# A minibinder against Csx16: recognition through strand pairing

The starting design is an 84-residue minibinder that lays two of its strands against the bacterial CRISPR-associated protein Csx16. All structures and binding outcomes described here are computed, not measured.

Target sequence: MTRWFVSRHPGALEWAQQQGLVGLRRVAHLDPALLAPGDLVIGTLPLHLAAAACARGARCLCLVVDLPAGARGRELSAAELDAYGARLEEFVVRRVCGGEPG

Starting binder sequence: HHNHYERQVELPVELDGEKLTITIIVRDGRVYARVDGREYRIRRNRAKYIFFGEFEIRVFVRGRTLTLTVTLRNKTYEATRRLQ

Predicted complex (target, then binder):
Amino acid sequence: MTRWFVSRHPGALEWAQQQGLVGLRRVAHLDPALLAPGDLVIGTLPLHLAAAACARGARCLCLVVDLPAGARGRELSAAELDAYGARLEEFVVRRVCGGEPG
Amino acid sequence: HHNHYERQVELPVELDGEKLTITIIVRDGRVYARVDGREYRIRRNRAKYIFFGEFEIRVFVRGRTLTLTVTLRNKTYEATRRLQ
């Protein structure tokens, strides 16, 4: 099992390590062909890549934070992420083939 | 007047070279979707359709499950997550 970290935000990586996620393989660009069943993908992943990861049996975890009202998605330090209750939550993505076969 | 935090998750979308970030917000027990800086209230058990450029975005909440469907031309992706 490989733990992939897909984010360009250094604060998110530092925060994840503080949560006890060790052995993270940091990548700027995720190639879904490298994923194996049971792999963990952590970070901000475009939906088409998340769908490919899920199809290969990987689990996708996104960062969830409780931000002050009006705050936008600017990069946060690890300390700010901790202060805002940051956590990882799983999401499942699939490509829909609805209506076509049938 | 309370200073409440809002729960946010950003969901980037890239289809056919077109990019969009959809943010799901939970604030004061209500669900919103932010697309291109605009917030749309998501009422439970009722699909909300948001159009931006060639993107069609459908947000549906039933119980504690949020389903986000993003279509660009003939490519459709569905993301599902539970709300707290």

Binder strand 1 forms backbone hydrogen bonds with target Val65, Leu67 and Leu47, while strand 8 pairs with target Val92, Arg94 and Val96. Binder Val13, Val70 and Tyr77 gather around a target helix bearing Leu47, His48 and Ala51. Each trial is compared with the baseline, the best design up to that point.

## Trial 1: E14F

Binder Glu14, in strand 1, makes a backbone hydrogen bond to target His48. In predicted binding, the E14F variant underperforms the baseline. It cannot be placed reliably on the target, so the cause is uncertain, but a bulky ring may fit poorly beside the helix.

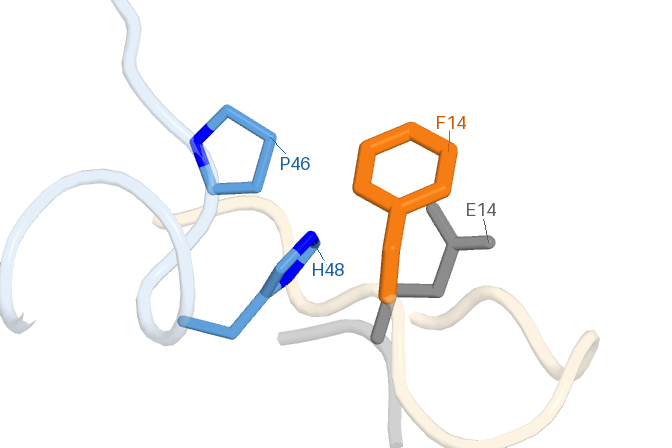
The E14F site, with the old side chain in gray, the new one in orange, and target Pro46 and His48 in blue. These views use one predicted model apiece and draw its polar contacts as dashes; the discussion ignores those that don't recur across predictions.

## Trial 2: N3H, Y5R, P12V and E14D

In the binder's opening loop, Asn3 has no lasting contact and Tyr5 rests on target Asp66, Leu67 and Pro68. Binder Pro12 meets target Thr44 and Leu47, and binder Glu14 bonds to target His48. With all four substitutions, the design is expected to bind much like the baseline, which stays. Arg5 moves to target Tyr84, while Val12 and Asp14 add packing on target Pro46, so gains may offset losses.

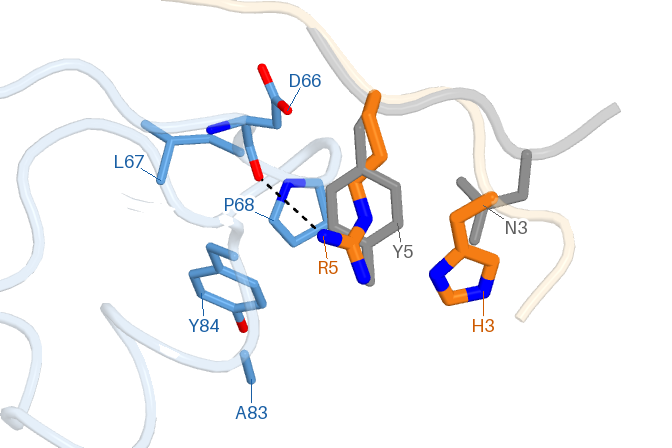
Y5R and N3H, with target Asp66, Leu67, Pro68 and Tyr84.

## Trial 3: E14D and Y77W

Binder Glu14 bonds to target His48, and Tyr77, in binder strand 8, lies against target His48, Ala51, Val93 and Arg95. The prediction classes E14D with Y77W as roughly affinity-neutral, and the pair is not adopted. The binder takes a different pose in which neither new residue holds a contact, so the tie does not show that tryptophan fits the tyrosine's site.

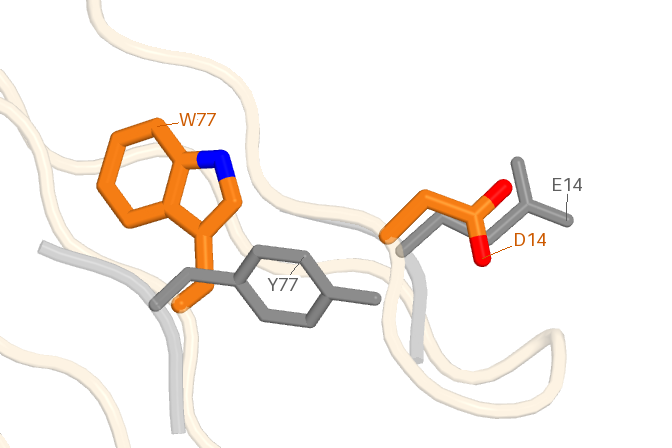
Y77W and E14D, with the old binder laid onto the new pose and no target residue near enough to draw.

## Trial 4: Y5R, Q8E, P12I and E14R

Binder Gln8, in strand 1, pairs with target Val65 and touches Leu67. Binder Tyr5, Pro12 and Glu14 meet the target around Asp66, Thr44 and His48, respectively. The variant's modelled binding falls short of the baseline. No dependable pose emerges, and the loss cannot be assigned to any one substitution.

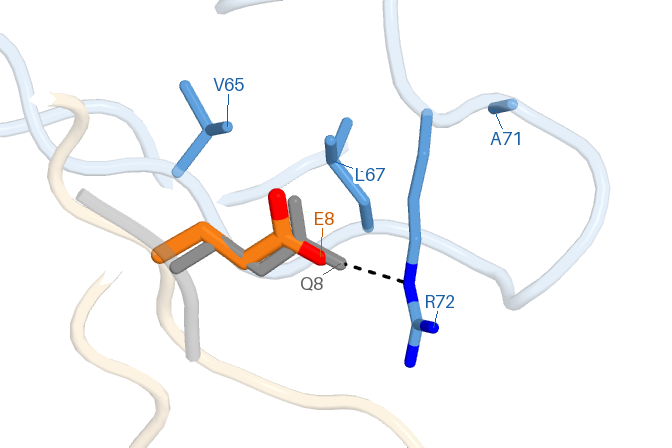
Q8E, with target Val65, Leu67, Ala71 and Arg72.

## Trial 5: A79V

Binder Ala79, in strand 8, only grazes target Leu47, Val92 and Val93. Swapping in A79V gives a stronger predicted binder, which becomes the baseline. Val79 packs against target Leu47 and Val93, probably filling hydrophobic space with a branched side chain well suited to a strand. Binder Lys75 and Tyr77 also reach the target's tail, while contacts with target Pro68 and Cys62 lapse.

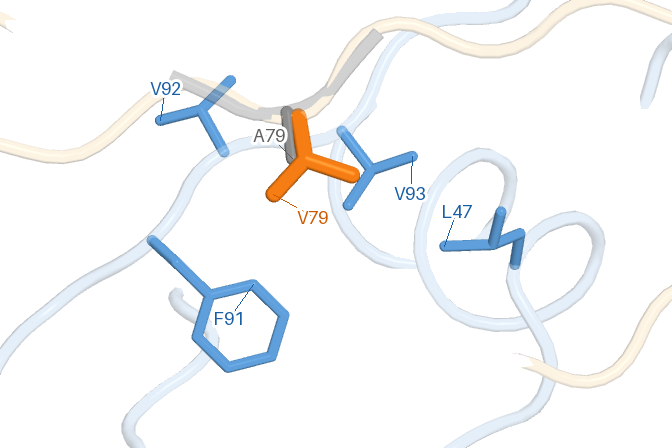
A79V, with target Leu47, Phe91, Val92 and Val93.

## Trial 6: E6V, P12I, E14R and Y77I

In binder strand 1, Glu6, Pro12 and Glu14 now touch target Leu67, Thr44 and Pro46, respectively. Binder Tyr77 spans the target's helix and strand and bonds to the backbone of its Glu100. The set is computed to be strongly affinity-reducing, with no trustworthy pose. Losing the aromatic ring may contribute, but this trial does not isolate it.

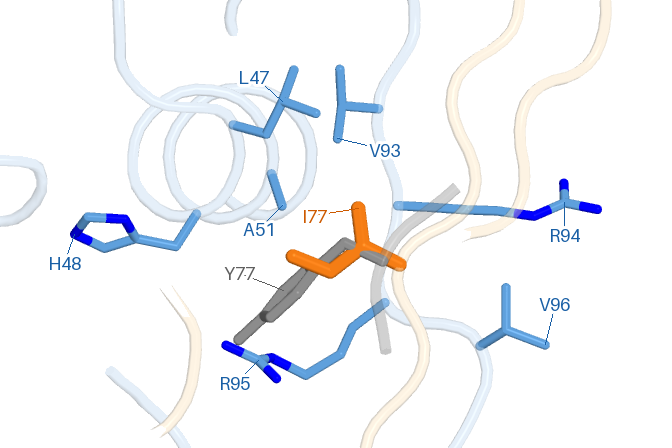
Y77I, with target Leu47, His48, Ala51, Val93 and Arg95.

## Trial 7: V70M

Binder Val70, in strand 7, presses on target Leu47. The V70M variant's predicted binding falls far below the baseline, and its placement is uncertain. Both residues are hydrophobic, so shape is the likely problem: the longer methionine may crowd the cluster around target Leu47.

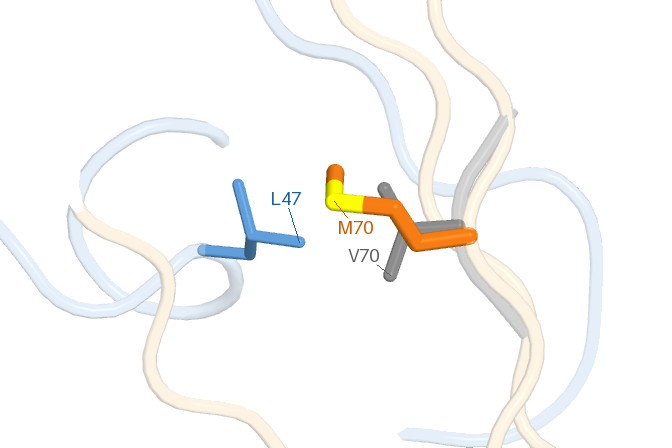
V70M beside target Leu47, with the variant laid onto the earlier design's pose.

## Trial 8: E14D, K48E, K75D and R81M

Binder Glu14 touches target Pro46, while Lys48, in binder strand 5, has no regular partner. In strand 8, Lys75 lies on target Gly98 and Gly99, and binder Arg81 forms a salt bridge with target Glu89 and rests on Phe91. With these substitutions the design is expected to bind more strongly, and all four enter the baseline.

Asp14 adds a backbone hydrogen bond with target Leu47, and Asp75 forms a salt bridge with target Arg95. Met81 gives up its predecessor's salt bridge but stays on target Phe91, which binder Val79 now also touches. Charge pairing and nonpolar packing may both help, though their shares cannot be separated.

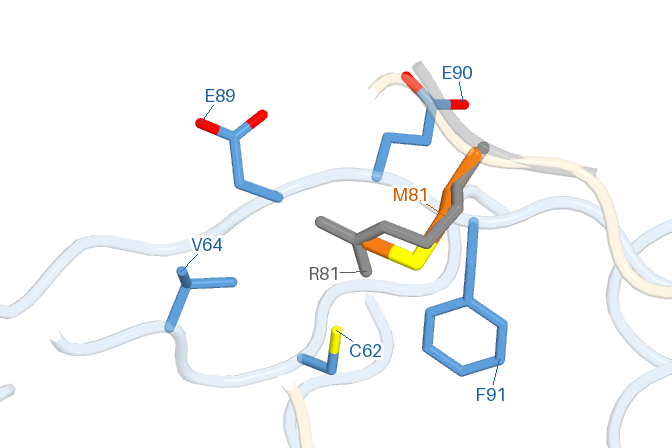
R81M, with target Cys62, Val64, Glu89 and Phe91.

## Trial 9: P12Q and M81V

Binder Pro12 sits against target Thr44, and binder Met81 against target Phe91. The prediction marks this pair as affinity-reducing. Both contacts persist, and Gln12 adds a backbone bond with target Leu47, but binder Val79 loses target Phe91 and binder Gln84 loses target Glu89. The shorter Val81 may loosen this region, or proline's rigidity may be missed.

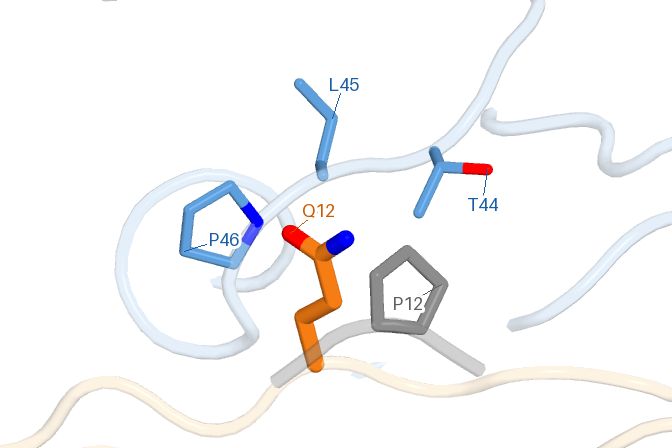
P12Q, with target Thr44, Leu45 and Pro46.

## Trial 10: R7V and D14P

Binder Arg7, in strand 1, touches target Val64 and forms a salt bridge with Asp66, despite lying near the like charge of target Arg87. Binder Asp14 meets target Pro46 and Leu47. The variant's computed binding underperforms the baseline. The pose shifts, both positions disengage, and binder Glu6 loses its backbone bond with target Leu67. Either substitution could be responsible, since valine has no charge and proline has no amide hydrogen to donate.

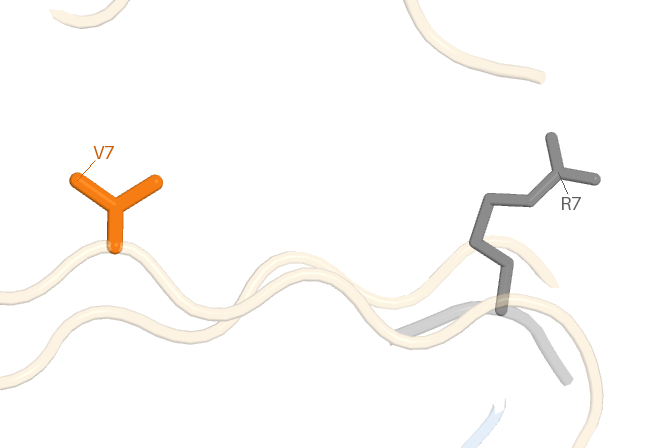
R7V, with the old binder laid onto the new pose and no target residue near enough to draw.

## Trial 11: R58N, Y77V, M81L and Q84Y

Binder Arg58, in strand 6, has no lasting target contact. Binder Tyr77 spans the target's helix and strand, while Met81 and the terminal Gln84 touch target Phe91 and Glu89, respectively. These substitutions leave a far weaker predicted binder, without a credible pose. As in trial 6, a branched aliphatic residue replaces Tyr77, a plausible but unproven cause.

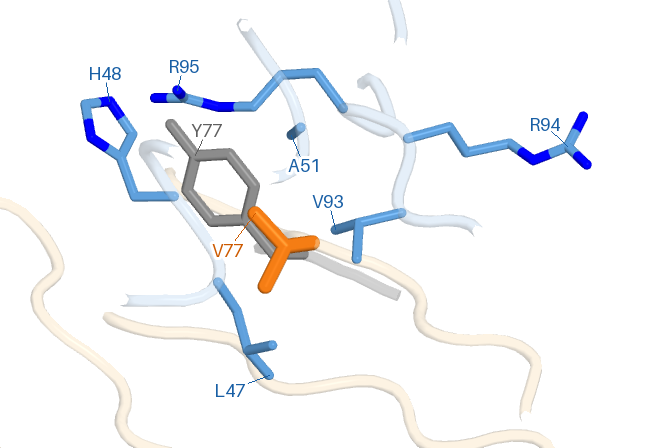
Y77V, with target Leu47, His48, Ala51, Val93 and Arg95.

## Trial 12: Y5R

Binder Tyr5 lies across target Asp66, Leu67 and Pro68. On its own, Y5R is modelled as about affinity-neutral and is not kept. Arg5 preserves those contacts, reaches target Tyr84 and hydrogen-bonds to the backbone of target Asp66. The additions bring no evident benefit, perhaps because ordering a flexible side chain has a cost.

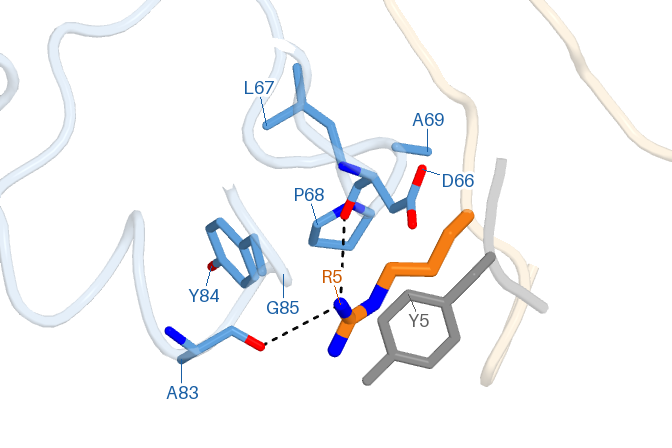
Y5R, with target Asp66, Leu67, Pro68 and Tyr84.

## Trial 13: Q84M

Gln84, at the binder's end, leans on target Glu89. The Q84M variant's predicted binding parallels the baseline, which stands. Met84 merely brushes the glutamate, suggesting that this peripheral contact contributes little.

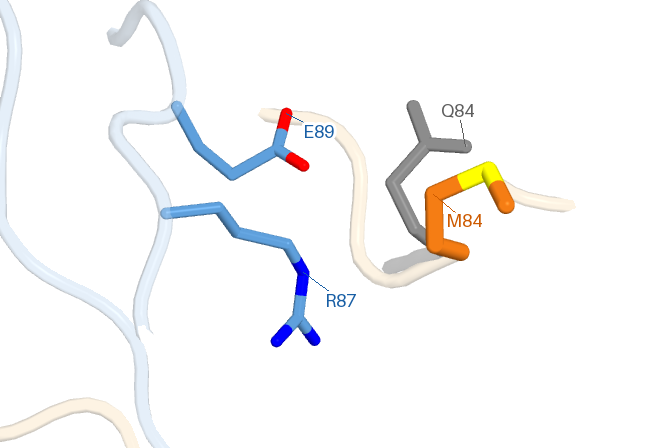
Q84M, with target Arg87 and Glu89.

## Trial 14: E6N

Binder Glu6 pairs with the backbone of target Leu67 and touches Ala69. With E6N swapped in, the design is expected to bind about as well as the baseline, so glutamate stays. Asn6 retains only the backbone bond, which probably matters more here than the side chain does.

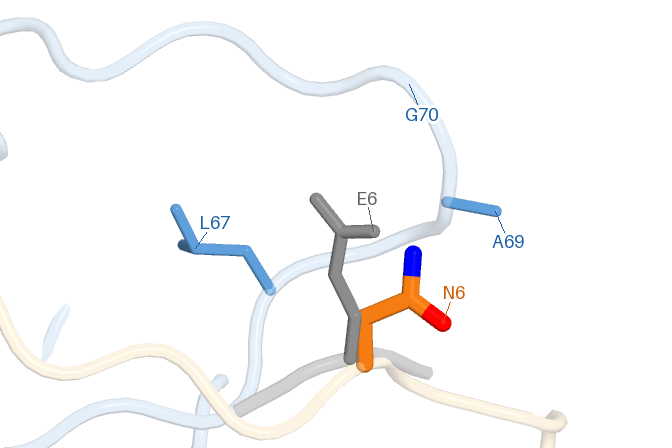
E6N, with target Leu67, Ala69 and Gly70.

## Trial 15: Y49F

Binder Tyr49, in strand 5, makes no persistent contact with the target. Y49F is computed to be essentially affinity-neutral and is not carried forward. Phe49 is likewise unengaged, so the hydroxyl appears unimportant to the interface.

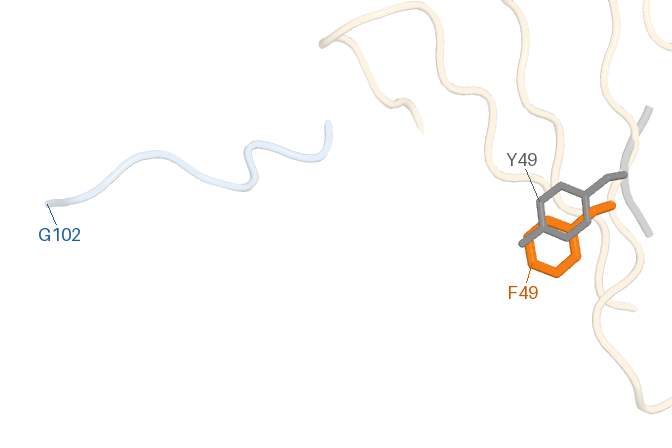
Y49F, with target Gly102.

## Trial 16: L15V and N74D

Binder Leu15, in strand 1, packs against target Leu47, while Asn74, in a binder loop, has no stable partner. The variant's predicted binding outperforms the baseline, and both substitutions are kept. The contacts do not explain the gain: Val15 only skims target Leu47, and Asp74 remains unengaged. Reduced crowding or longer-range attraction to the target's arginines is possible.

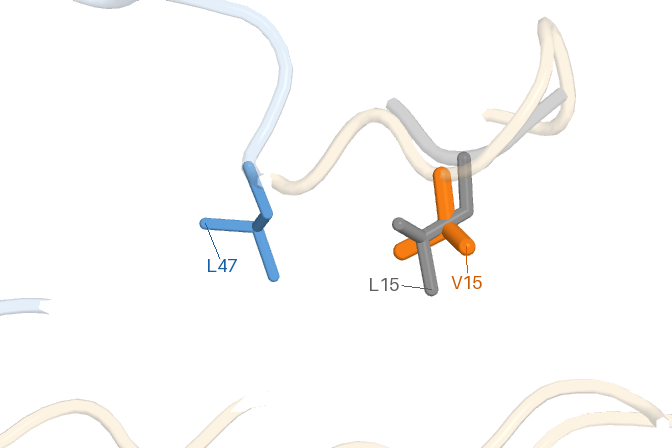
L15V, with target Leu47.

## Trial 17: Y77E

Binder Tyr77 nestles among target Leu47, His48, Ala51, Val93 and Arg95. Swapping in Y77E alone yields a much weaker predicted binder that cannot be positioned with confidence. Glutamate probably fails to replace the ring's broad packing and brings charge onto a largely nonpolar patch, despite the nearby arginine.

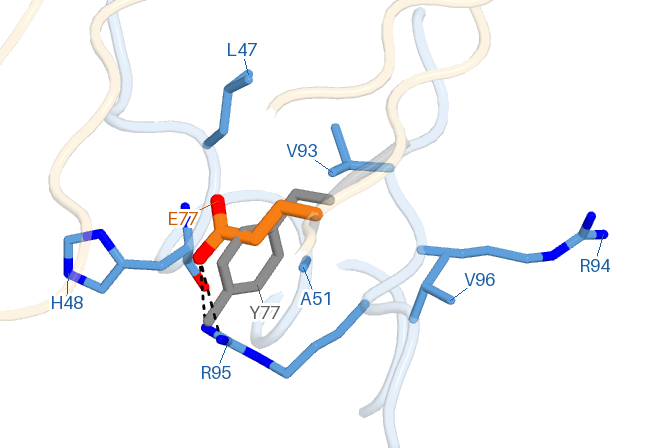
Y77E, with target Leu47, His48, Ala51, Val93 and Arg95.

## Trial 18: E78T

Binder Glu78, in strand 8, engages target Arg94 through backbone pairing, packing and a salt bridge. The prediction rates E78T as approximately affinity-neutral, leaving the baseline unchanged. Thr78 keeps just the backbone pairing, and binder His4 gains a backbone bond with target Ala69. The salt bridge may be dispensable, or the new bond may compensate.

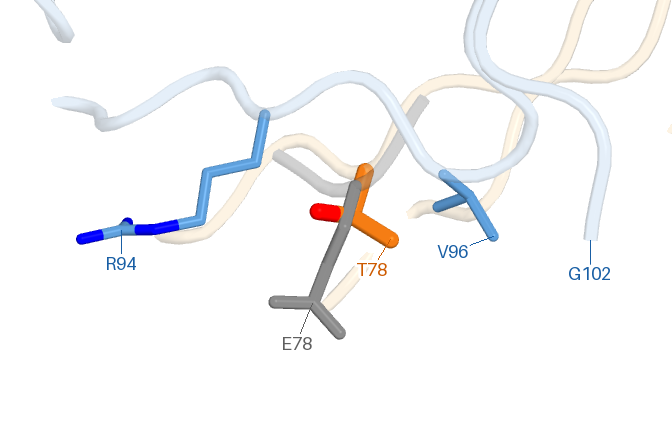
E78T, with target Arg94, Val96 and Gly102.

## The final design and the target's preferences

The best design comes from trial 16 and carries E14D, L15V, K48E, N74D, K75D, A79V and R81M. It is predicted to bind far better than the start, with a confidently modelled interface.

Final binder sequence: HHNHYERQVELPVDVDGEKLTITIIVRDGRVYARVDGREYRIRRNRAEYIFFGEFEIRVFVRGRTLTLTVTLRDDTYEVTMRLQ

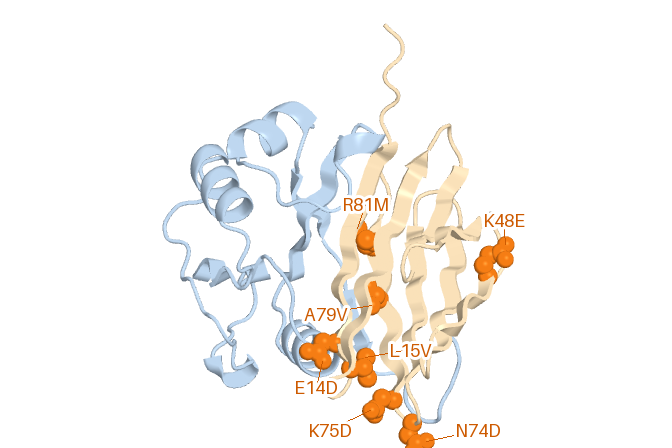
The whole final complex, with the target in pale blue, the binder in pale orange and side chains that differ from the start as orange spheres.

The predictions favor backbone pairing along binder strands 1 and 8, with closely fitted nonpolar side chains around target Leu47, Phe91 and Val93. Single substitutions give the clearest support to valine at binder positions 70 and 79 and tyrosine at 77. Grouped substitutions more tentatively support aspartate at 14, aspartate at 75 opposite target Arg95, methionine at 81 on target Phe91, arginine at 7 opposite target Asp66, and the binder's Val15 and Asp74 together.

Binder positions 5, 6, 49, 78 and 84 tolerate the single substitutions tried. The predictions disfavor phenylalanine at 14, methionine at 70 and glutamate at 77, and every variant lacking an aromatic ring at 77 is expected to bind far more weakly.